Interviewer: A glutamate projects from a helix amid leucine, isoleucine and threonine side chains, marking the site on our target, an XRE-family transcriptional regulator from Morganellaceae.

The target sequence is: MQSSDRLRIEREKLGLTQIEIAKTCGVSYRTYCDYEAGKTEPKASFFAQLDEMGADVLFILTGQYSAKSNISVEEQKLIENYRAMSEESRLNMQAVGNVFAQSTSGKRIKNG

The starting antibody Fv is: VH: QVQLQESGPGLVKPSETLSLTCTVSGFSLKFKPSHWVRQAPGKGLEWLGVIFSRGITNYNTPFTSRLTISVDTSKNQFSLKLSSVTAADTAVYYCARILTIGIDHWGQGTLVTVSS VL: EIVLTQSPDFQSVTPKEKVTITCRASQSVGNSLHWYQQKPDQSPKLLIKHASQSLSGIPSRFSGSGSGTDFTLTINSLEAEDAATYYCQQNKSLSRTFGQGTKLEIK

Backbone model:
Amino acid sequence: MQSSDRLRIEREKLGLTQIEIAKTCGVSYRTYCDYEAGKTEPKASFFAQLDEMGADVLFILTGQYSAKSNISVEEQKLIENYRAMSEESRLNMQAVGNVFAQSTSGKRIKNG
Amino acid sequence: QVQLQESGPGLVKPSETLSLTCTVSGFSLKFKPSHWVRQAPGKGLEWLGVIFSRGITNYNTPFTSRLTISVDTSKNQFSLKLSSVTAADTAVYYCARILTIGIDHWGQGTLVTVSS
Amino acid sequence: EIVLTQSPDFQSVTPKEKVTITCRASQSVGNSLHWYQQKPDQSPKLLIKHASQSLSGIPSRFSGSGSGTDFTLTINSLEAEDAATYYCQQNKSLSRTFGQGTKLEIK
């Protein structure tokens, strides 16, 4: 699978036609079609625009999915909250997380 | 489960602005295009426009002077404003969302009547 | 603007019949032609994408064919639940357009 094929995959995930993504990224329709055909390679600035639009640019370039494409909205919010915590609160949250994740009898929340 | 729900006034006076909001659950609007389509009573479907990520819009040609589509990603809502309405703008208005090309999600539709 | 003209406008059909609906575009849309079903008092539902690609959750009796300017939606063995209005829609251009619709009623 070529990077141009992965570009098509990411465009389709965004819900855009070729003419729409060309408009959104400020390139001509012919220019974008050449990208997906593998005739020319986009500039770095084009990939920056794709990243802002939520495309997985790491996947396009390497075939490996980025970590952020594997994280749900709920997970991302949890991570952001965790990073905003004090070190003490992070340790307490880790302890609570371990208790909830364990497969034991009954559901129980440990209070800090 | 993706859900879209239109809301707004069902009655609008001629020459005023029709204003609708679509509230979305089950996915984030931050990265996905959002569409408005309408259907006059007894008539076919008419695409109005789309808003893409980064706020770029594309409107159906007859509506370019009257239509504004906007998005509020923090509320997971997008909106339609159609100015200078006439009786010809009476229709059921649908918000719609494409997760991928060929997968389609529609709101239930809301009737807006333009009447004195 | 790309105009889509459907035929027929209306058809009364019997269950188990094979039904065909055509869509003609005023200029080539390649395979950027999609079919929707709208049952009475319901929102439209996507049936076929890219002229002929089937979708998960859509009965196999629905199929599409064609490219360029001439397209066909086929219902191979009509069910009573298929009574609806069917629309073709193109997105080759930035301005998406719908055909005028084809209404199927059960006789």

With residues numbered sequentially along each chain, how do the two meet?

Designer: All structures and binding effects here are computed estimates, untested by experiment. That glutamate, target E20, forms a salt bridge with light-chain R96 and lies against light-chain L94 and heavy-chain F52. Heavy-chain T57 and N58 hydrogen-bond to target K23, while heavy-chain R54 pairs with target E52.

Interviewer: What does light-chain S93→G do in CDR-L3?

Designer: It is predicted to impair binding, so the start remains the working design. Serine only grazes target I19, and the variant has no reliable placement. Glycine may make the loop too flexible.

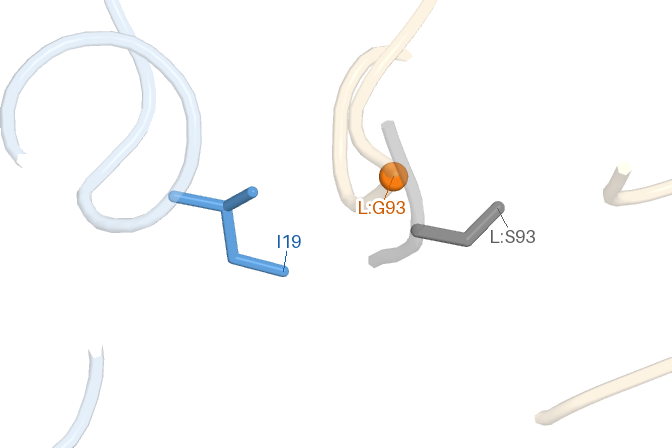
Light-chain S93→G beside target I19, with the old side chain gray, the new residue orange and the target blue. Only one of the repeated predictions is pictured each time, with dashes for its possible hydrogen bonds; only those that persist from model to model count as bonds in the text.

Interviewer: And heavy-chain S53→Q, in CDR-H2?

Designer: The calculation favors it, and it enters the working design. Serine hardly reaches target M53, whereas glutamine rests against it and hydrogen-bonds to the target L14 backbone. The added length probably brings a polar group within reach. Heavy-chain I56 and I101 also gain contacts with target K23 and E12, respectively.

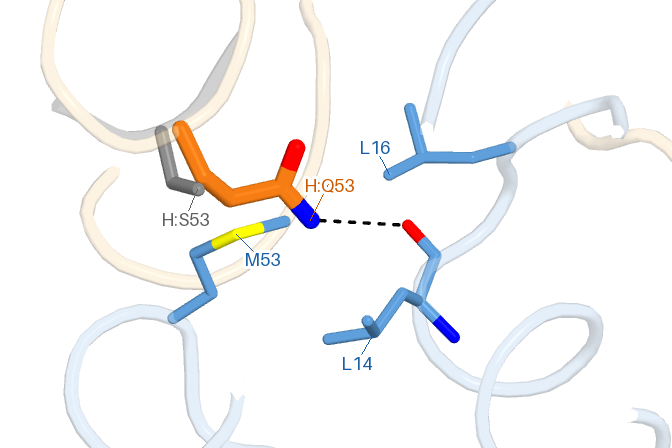
Heavy-chain S53→Q with target L14, L16 and M53.

Interviewer: How does heavy-chain N58→K fare in the same loop?

Designer: It is predicted to destabilize the complex severely. Asparagine only brushes target K23 in the working design, and the lysine variant cannot be placed with confidence. Bringing two positive charges together is a plausible cause.

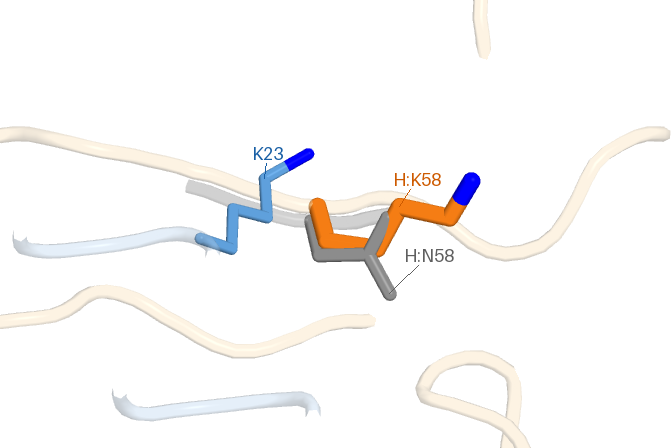
Heavy-chain N58→K, laid onto the earlier pose, near target K23.

Interviewer: Suppose heavy-chain F31→W in CDR-H1 comes with heavy-chain R54→E in CDR-H2?

Designer: The pair is strongly disfavored by the calculation. Phenylalanine lies against target M53 and G54, while arginine bonds to the target T24 backbone and pairs with E52. The new contacts are uncertain. Glutamate could repel target E52, but the tryptophan may contribute too.

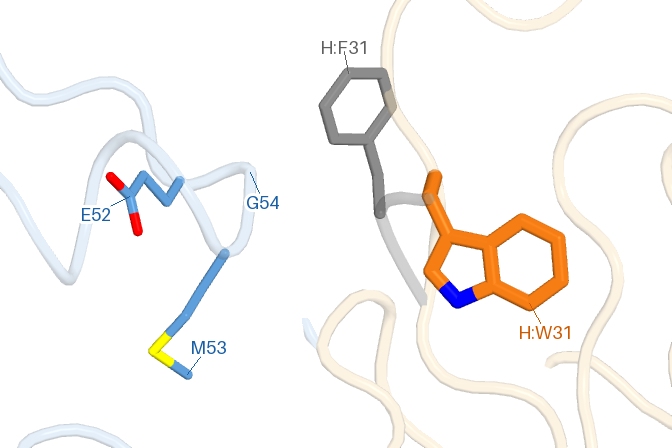
Heavy-chain F31→W with target E52, M53 and G54.

Interviewer: What about heavy-chain Q53→N with G55→R, both in CDR-H2?

Designer: Together they are predicted to be very damaging, and no dependable pose emerges. The shorter amide may fall short of the target L14 backbone. Glycine has no steady target contact, but might permit a turn that arginine resists. Neither effect is isolated.

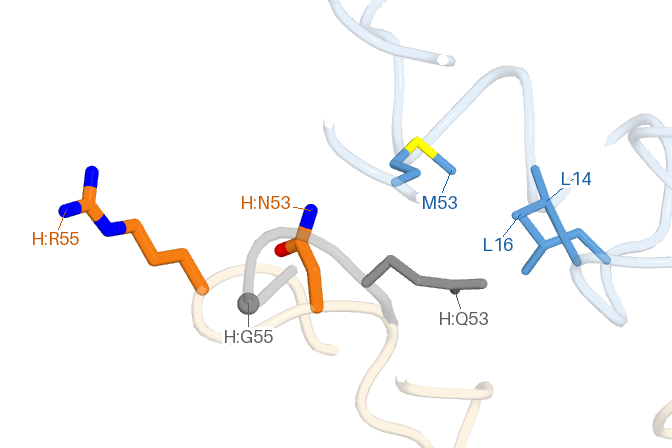
Heavy-chain Q53→N and G55→R, laid onto the earlier pose, with target L14, L16 and M53.

Interviewer: And heavy-chain Q53→W alone?

Designer: That is predicted to impair binding greatly, leaving the arrangement unresolved. The rigid indole probably cannot fit beside target M53 while reproducing glutamine's hydrogen bond to L14. Glutamine stays.

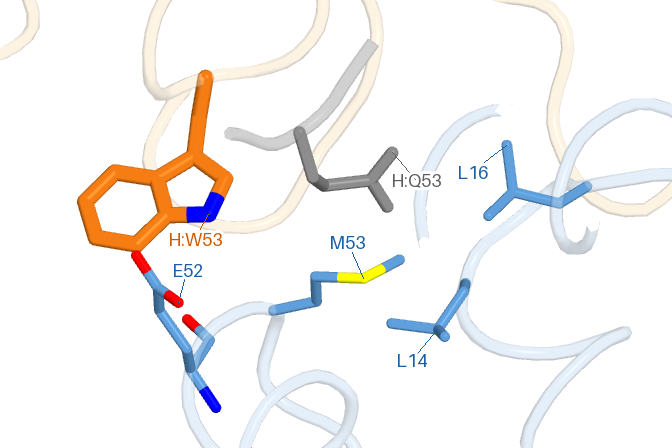
Heavy-chain Q53→W, laid onto the earlier pose, with target L14, L16, E52 and M53.

Interviewer: In CDR-H3, what comes of heavy-chain L99→F?

Designer: It is predicted to be tolerated, without a gain, so leucine stays. Leucine skims target G15, and phenylalanine only skims E12 and G15, suggesting the ring finds little to bury. Heavy-chain F31 loses its contact with target G54.

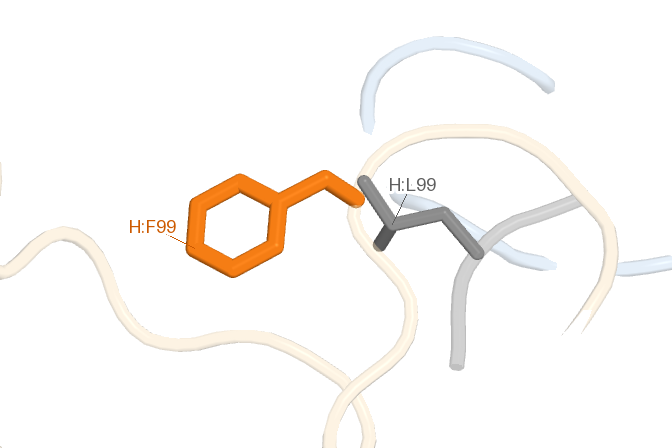
Heavy-chain L99→F, with the old binder laid onto the new pose and no target residue close enough to draw.

Interviewer: How about heavy-chain F52→L, in CDR-H2?

Designer: This substitution is predicted to stabilize the complex and is carried forward. Leucine keeps the contacts with target L16 and E20 but gives up T24, as does heavy-chain I56. Meanwhile heavy-chain Q53 reaches target L16, heavy-chain R54 settles against target T24, and heavy-chain T57 regains its backbone hydrogen bond to target K23. The smaller side chain may let the loop seat better.

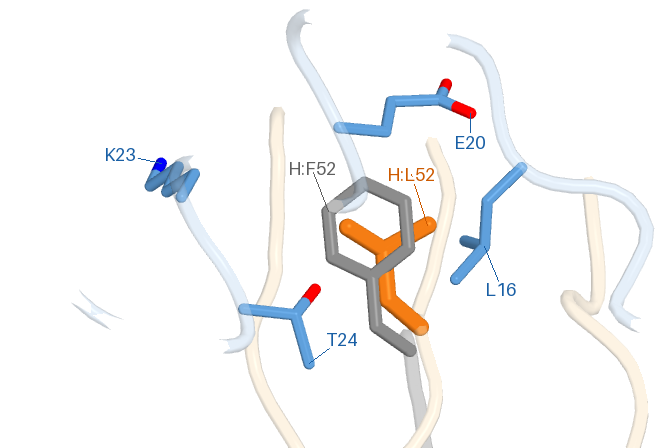
Heavy-chain F52→L with target L16, E20, K23 and T24.

Interviewer: What happens with heavy-chain R54→H?

Designer: The calculation disfavors it. Arginine lies along target T24, Q49 and M53 and forms a salt bridge with E52. Histidine touches T24, E52 and M53 but makes no salt bridge, presumably because it is shorter and mostly uncharged.

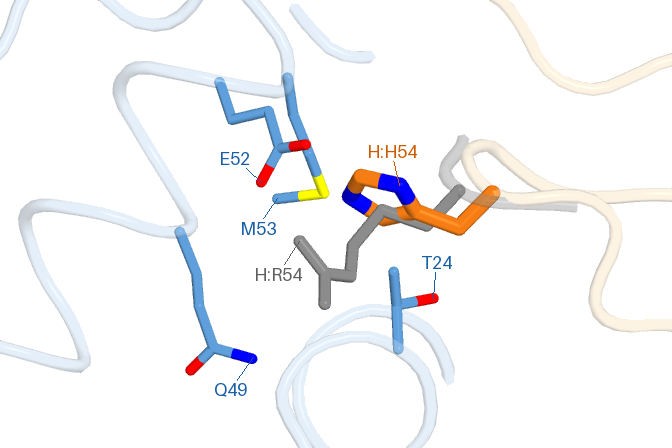
Heavy-chain R54→H with target T24, Q49, E52 and M53.

Interviewer: And heavy-chain L99→V?

Designer: Predicted binding is essentially unchanged, and leucine is retained. A glancing contact with target G15 gives way to equally faint ones with E12 and K13, while heavy-chain I101 leaves target E12. As with phenylalanine, size seems to matter little here.

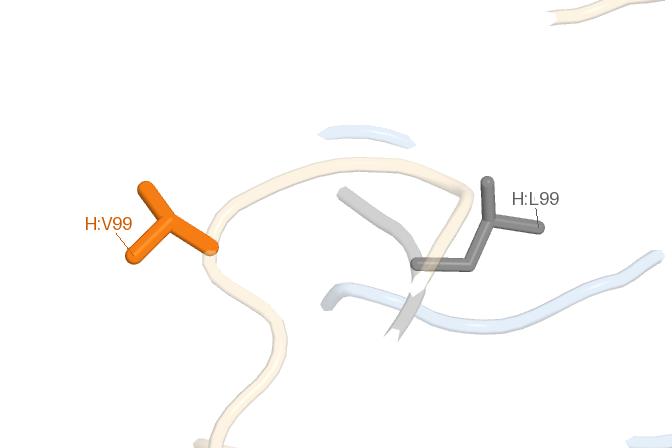
Heavy-chain L99→V, with the old binder laid onto the new pose and no target residue near enough to show.

Interviewer: What does light-chain R96→L do in CDR-L3?

Designer: It is predicted to be highly damaging. Arginine supplies the salt bridge to target E20, and the variant has no trustworthy pose. Leucine likely leaves that carboxylate in the interface without a countercharge.

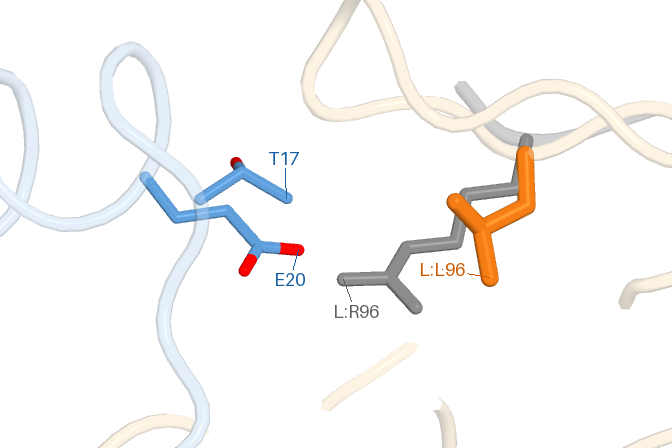
Light-chain R96→L, laid onto the earlier pose, with target T17 and E20.

Interviewer: How does heavy-chain R54→S compare with the working design?

Designer: It is predicted to destabilize the complex. Serine loses the bridge to target E52 and scarcely reaches T24. Heavy-chain Q53 also loses target M53, and heavy-chain T57 and N58 lose contacts with target K23. Arginine appears to help hold the whole loop in place.

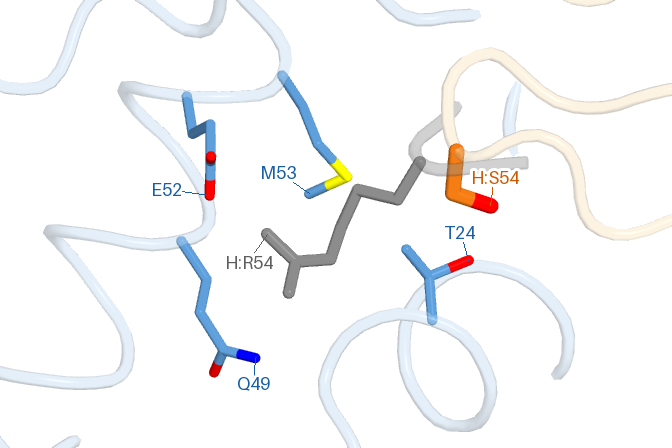
Heavy-chain R54→S with target T24, Q49, E52 and M53.

Interviewer: Take heavy-chain F31→H together with light-chain L94→Y, in CDR-L3.

Designer: That variant is disfavored by the calculation. Histidine stays against target M53 and bonds to its backbone, but loses G54. Tyrosine keeps leucine's contacts with target I19 and K23 but loses E20, and heavy-chain N58 parts from target K23. The larger ring may disturb that corner, though either substitution could be responsible.

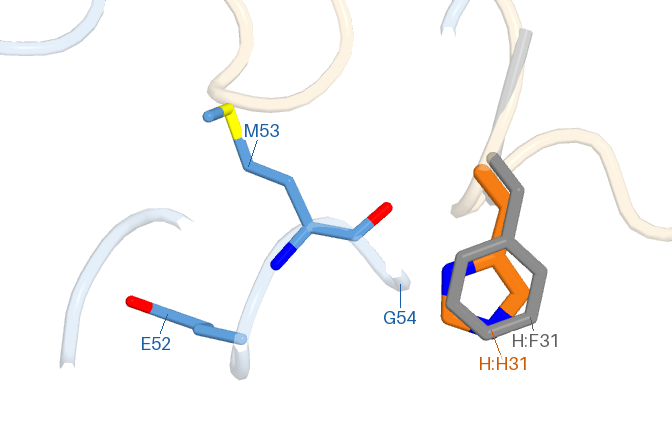
Heavy-chain F31→H with target E52, M53 and G54.

Interviewer: What about heavy-chain I101→G in CDR-H3, with light-chain R96→Y?

Designer: They are predicted to impair binding sharply, with no clear bound arrangement. Glycine removes the side chain that meets target E12, and tyrosine cannot form a salt bridge with target E20. Given light-chain R96→L, the lost charge could suffice, but glycine's share is unknown.

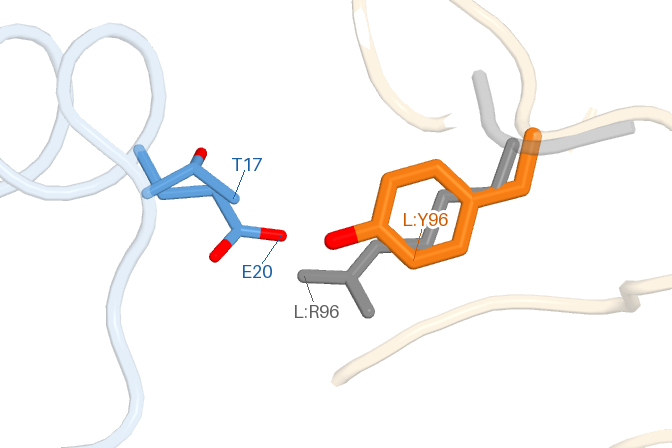
Light-chain R96→Y, laid onto the earlier pose, with target T17 and E20.

Interviewer: And heavy-chain K32→L in CDR-H1, with heavy-chain Q53→Y?

Designer: The calculation heavily disfavors the pair. Leucine trades lysine's hydrogen bond to the target K13 backbone for contact with L14. Tyrosine leaves target L14 and L16 to lie against T24, E52 and M53, hydrogen-bonding to E52. Heavy-chain L52 loses target L16, and heavy-chain R54 loses target T24 and M53. The tryptophan result at heavy-chain position 53 suggests a ring fits poorly, although leucine may also matter.

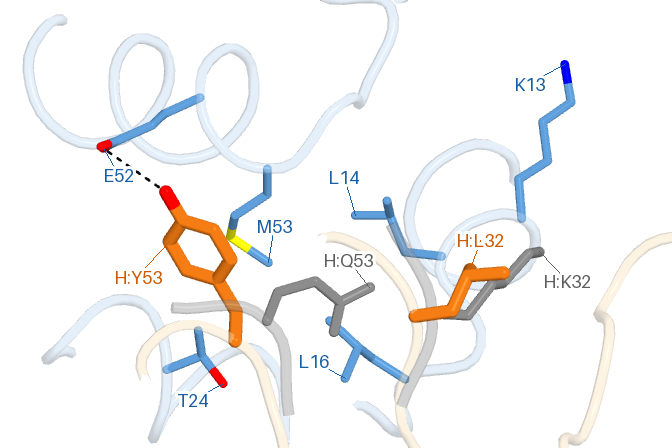
Heavy-chain Q53→Y and K32→L with target K13, L14, L16, T24, E52 and M53.

Interviewer: What about heavy-chain I98→T in CDR-H3, with light-chain N91→D in CDR-L3?

Designer: The combination is predicted to be advantageous, and both join the working design. Threonine rests on target G15, where isoleucine has no steady contact, and aspartate keeps asparagine's contact with target T17. Heavy-chain R54 gains a hydrogen bond to target Q49, and heavy-chain I56 regains target T24. However, heavy-chain F31 leaves target M53 and G54, and heavy-chain N58 loses its packing against target K23. The interface may be settling differently, and neither substitution can take sole credit.

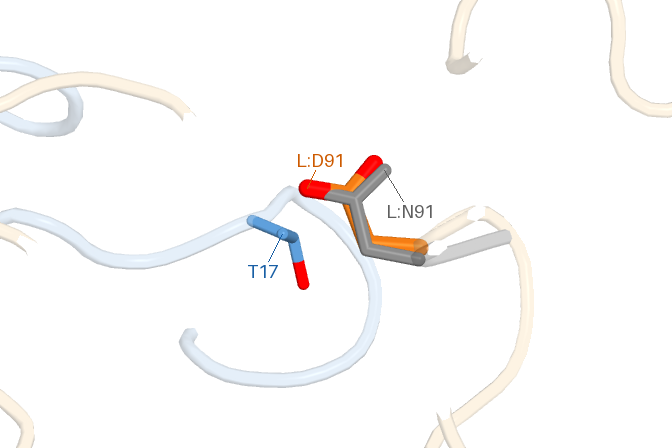
Light-chain N91→D beside target T17.

Interviewer: How does heavy-chain K32→S fare?

Designer: It comes out neutral in the calculation, and lysine stays. Serine loses the hydrogen bond to the target K13 backbone and makes no lasting contact instead, so that bond seems dispensable.

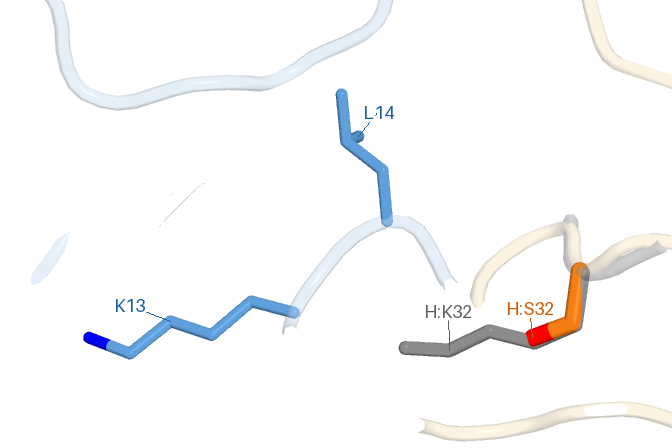
Heavy-chain K32→S with target K13 and L14.

Interviewer: And heavy-chain T100→G, in CDR-H3?

Designer: It is predicted to be tolerated but brings no advantage, so it is not kept. Threonine lies against target E12, while glycine merely brushes E12 and G15. That packing apparently contributes little.

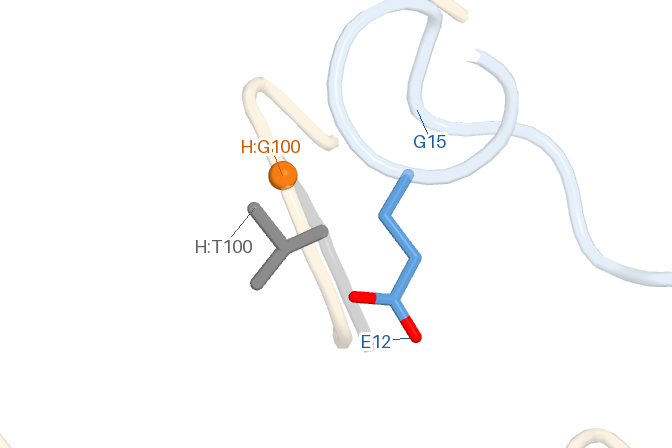
Heavy-chain T100→G with target E12 and G15.

Interviewer: Which design ranks highest overall?

Designer: The one carrying heavy-chain F52→L, S53→Q and I98→T with light-chain N91→D. Together these are predicted to improve binding greatly over the start, and the interface is modeled with confidence.

Its sequence is: VH: QVQLQESGPGLVKPSETLSLTCTVSGFSLKFKPSHWVRQAPGKGLEWLGVILQRGITNYNTPFTSRLTISVDTSKNQFSLKLSSVTAADTAVYYCARTLTIGIDHWGQGTLVTVSS VL: EIVLTQSPDFQSVTPKEKVTITCRASQSVGNSLHWYQQKPDQSPKLLIKHASQSLSGIPSRFSGSGSGTDFTLTINSLEAEDAATYYCQQDKSLSRTFGQGTKLEIK

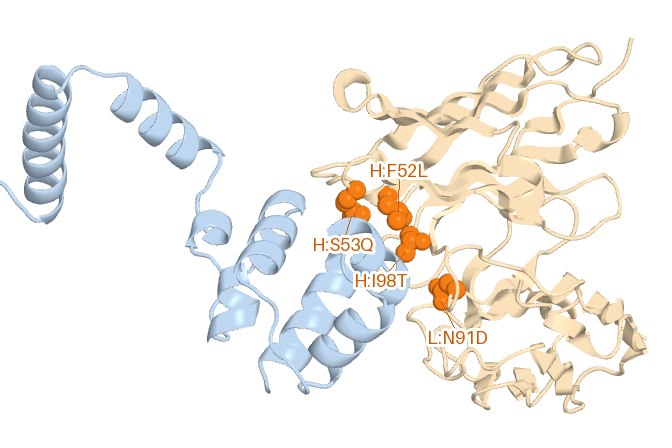
The whole final complex, with the target pale blue, the binder pale orange and side chains that differ from the start as orange spheres.

Interviewer: So what does this target want from a binder?

Designer: The predictions favor an arginine at each of two acidic points: light-chain R96 for target E20, and heavy-chain R54 for target E52. Between them, they prefer a moderately sized hydrophobe, heavy-chain L52, against target L16 and E20, and a long, slender hydrogen-bonding side chain, heavy-chain Q53, reaching the target L14 backbone.

Around target K23, the favored design has hydrogen bonds from heavy-chain T57 and N58 and aliphatic packing from heavy-chain I56 and light-chain L94. Heavy-chain T98 and light-chain D91 are favored as a pair, beside target G15 and T17. Heavy-chain positions 32, 99 and 100 accept the single substitutions tried.

The calculations argue against replacing either arginine, putting an aromatic ring at heavy-chain position 53, facing target K23 with lysine at heavy-chain position 58, or placing glycine at light-chain position 93.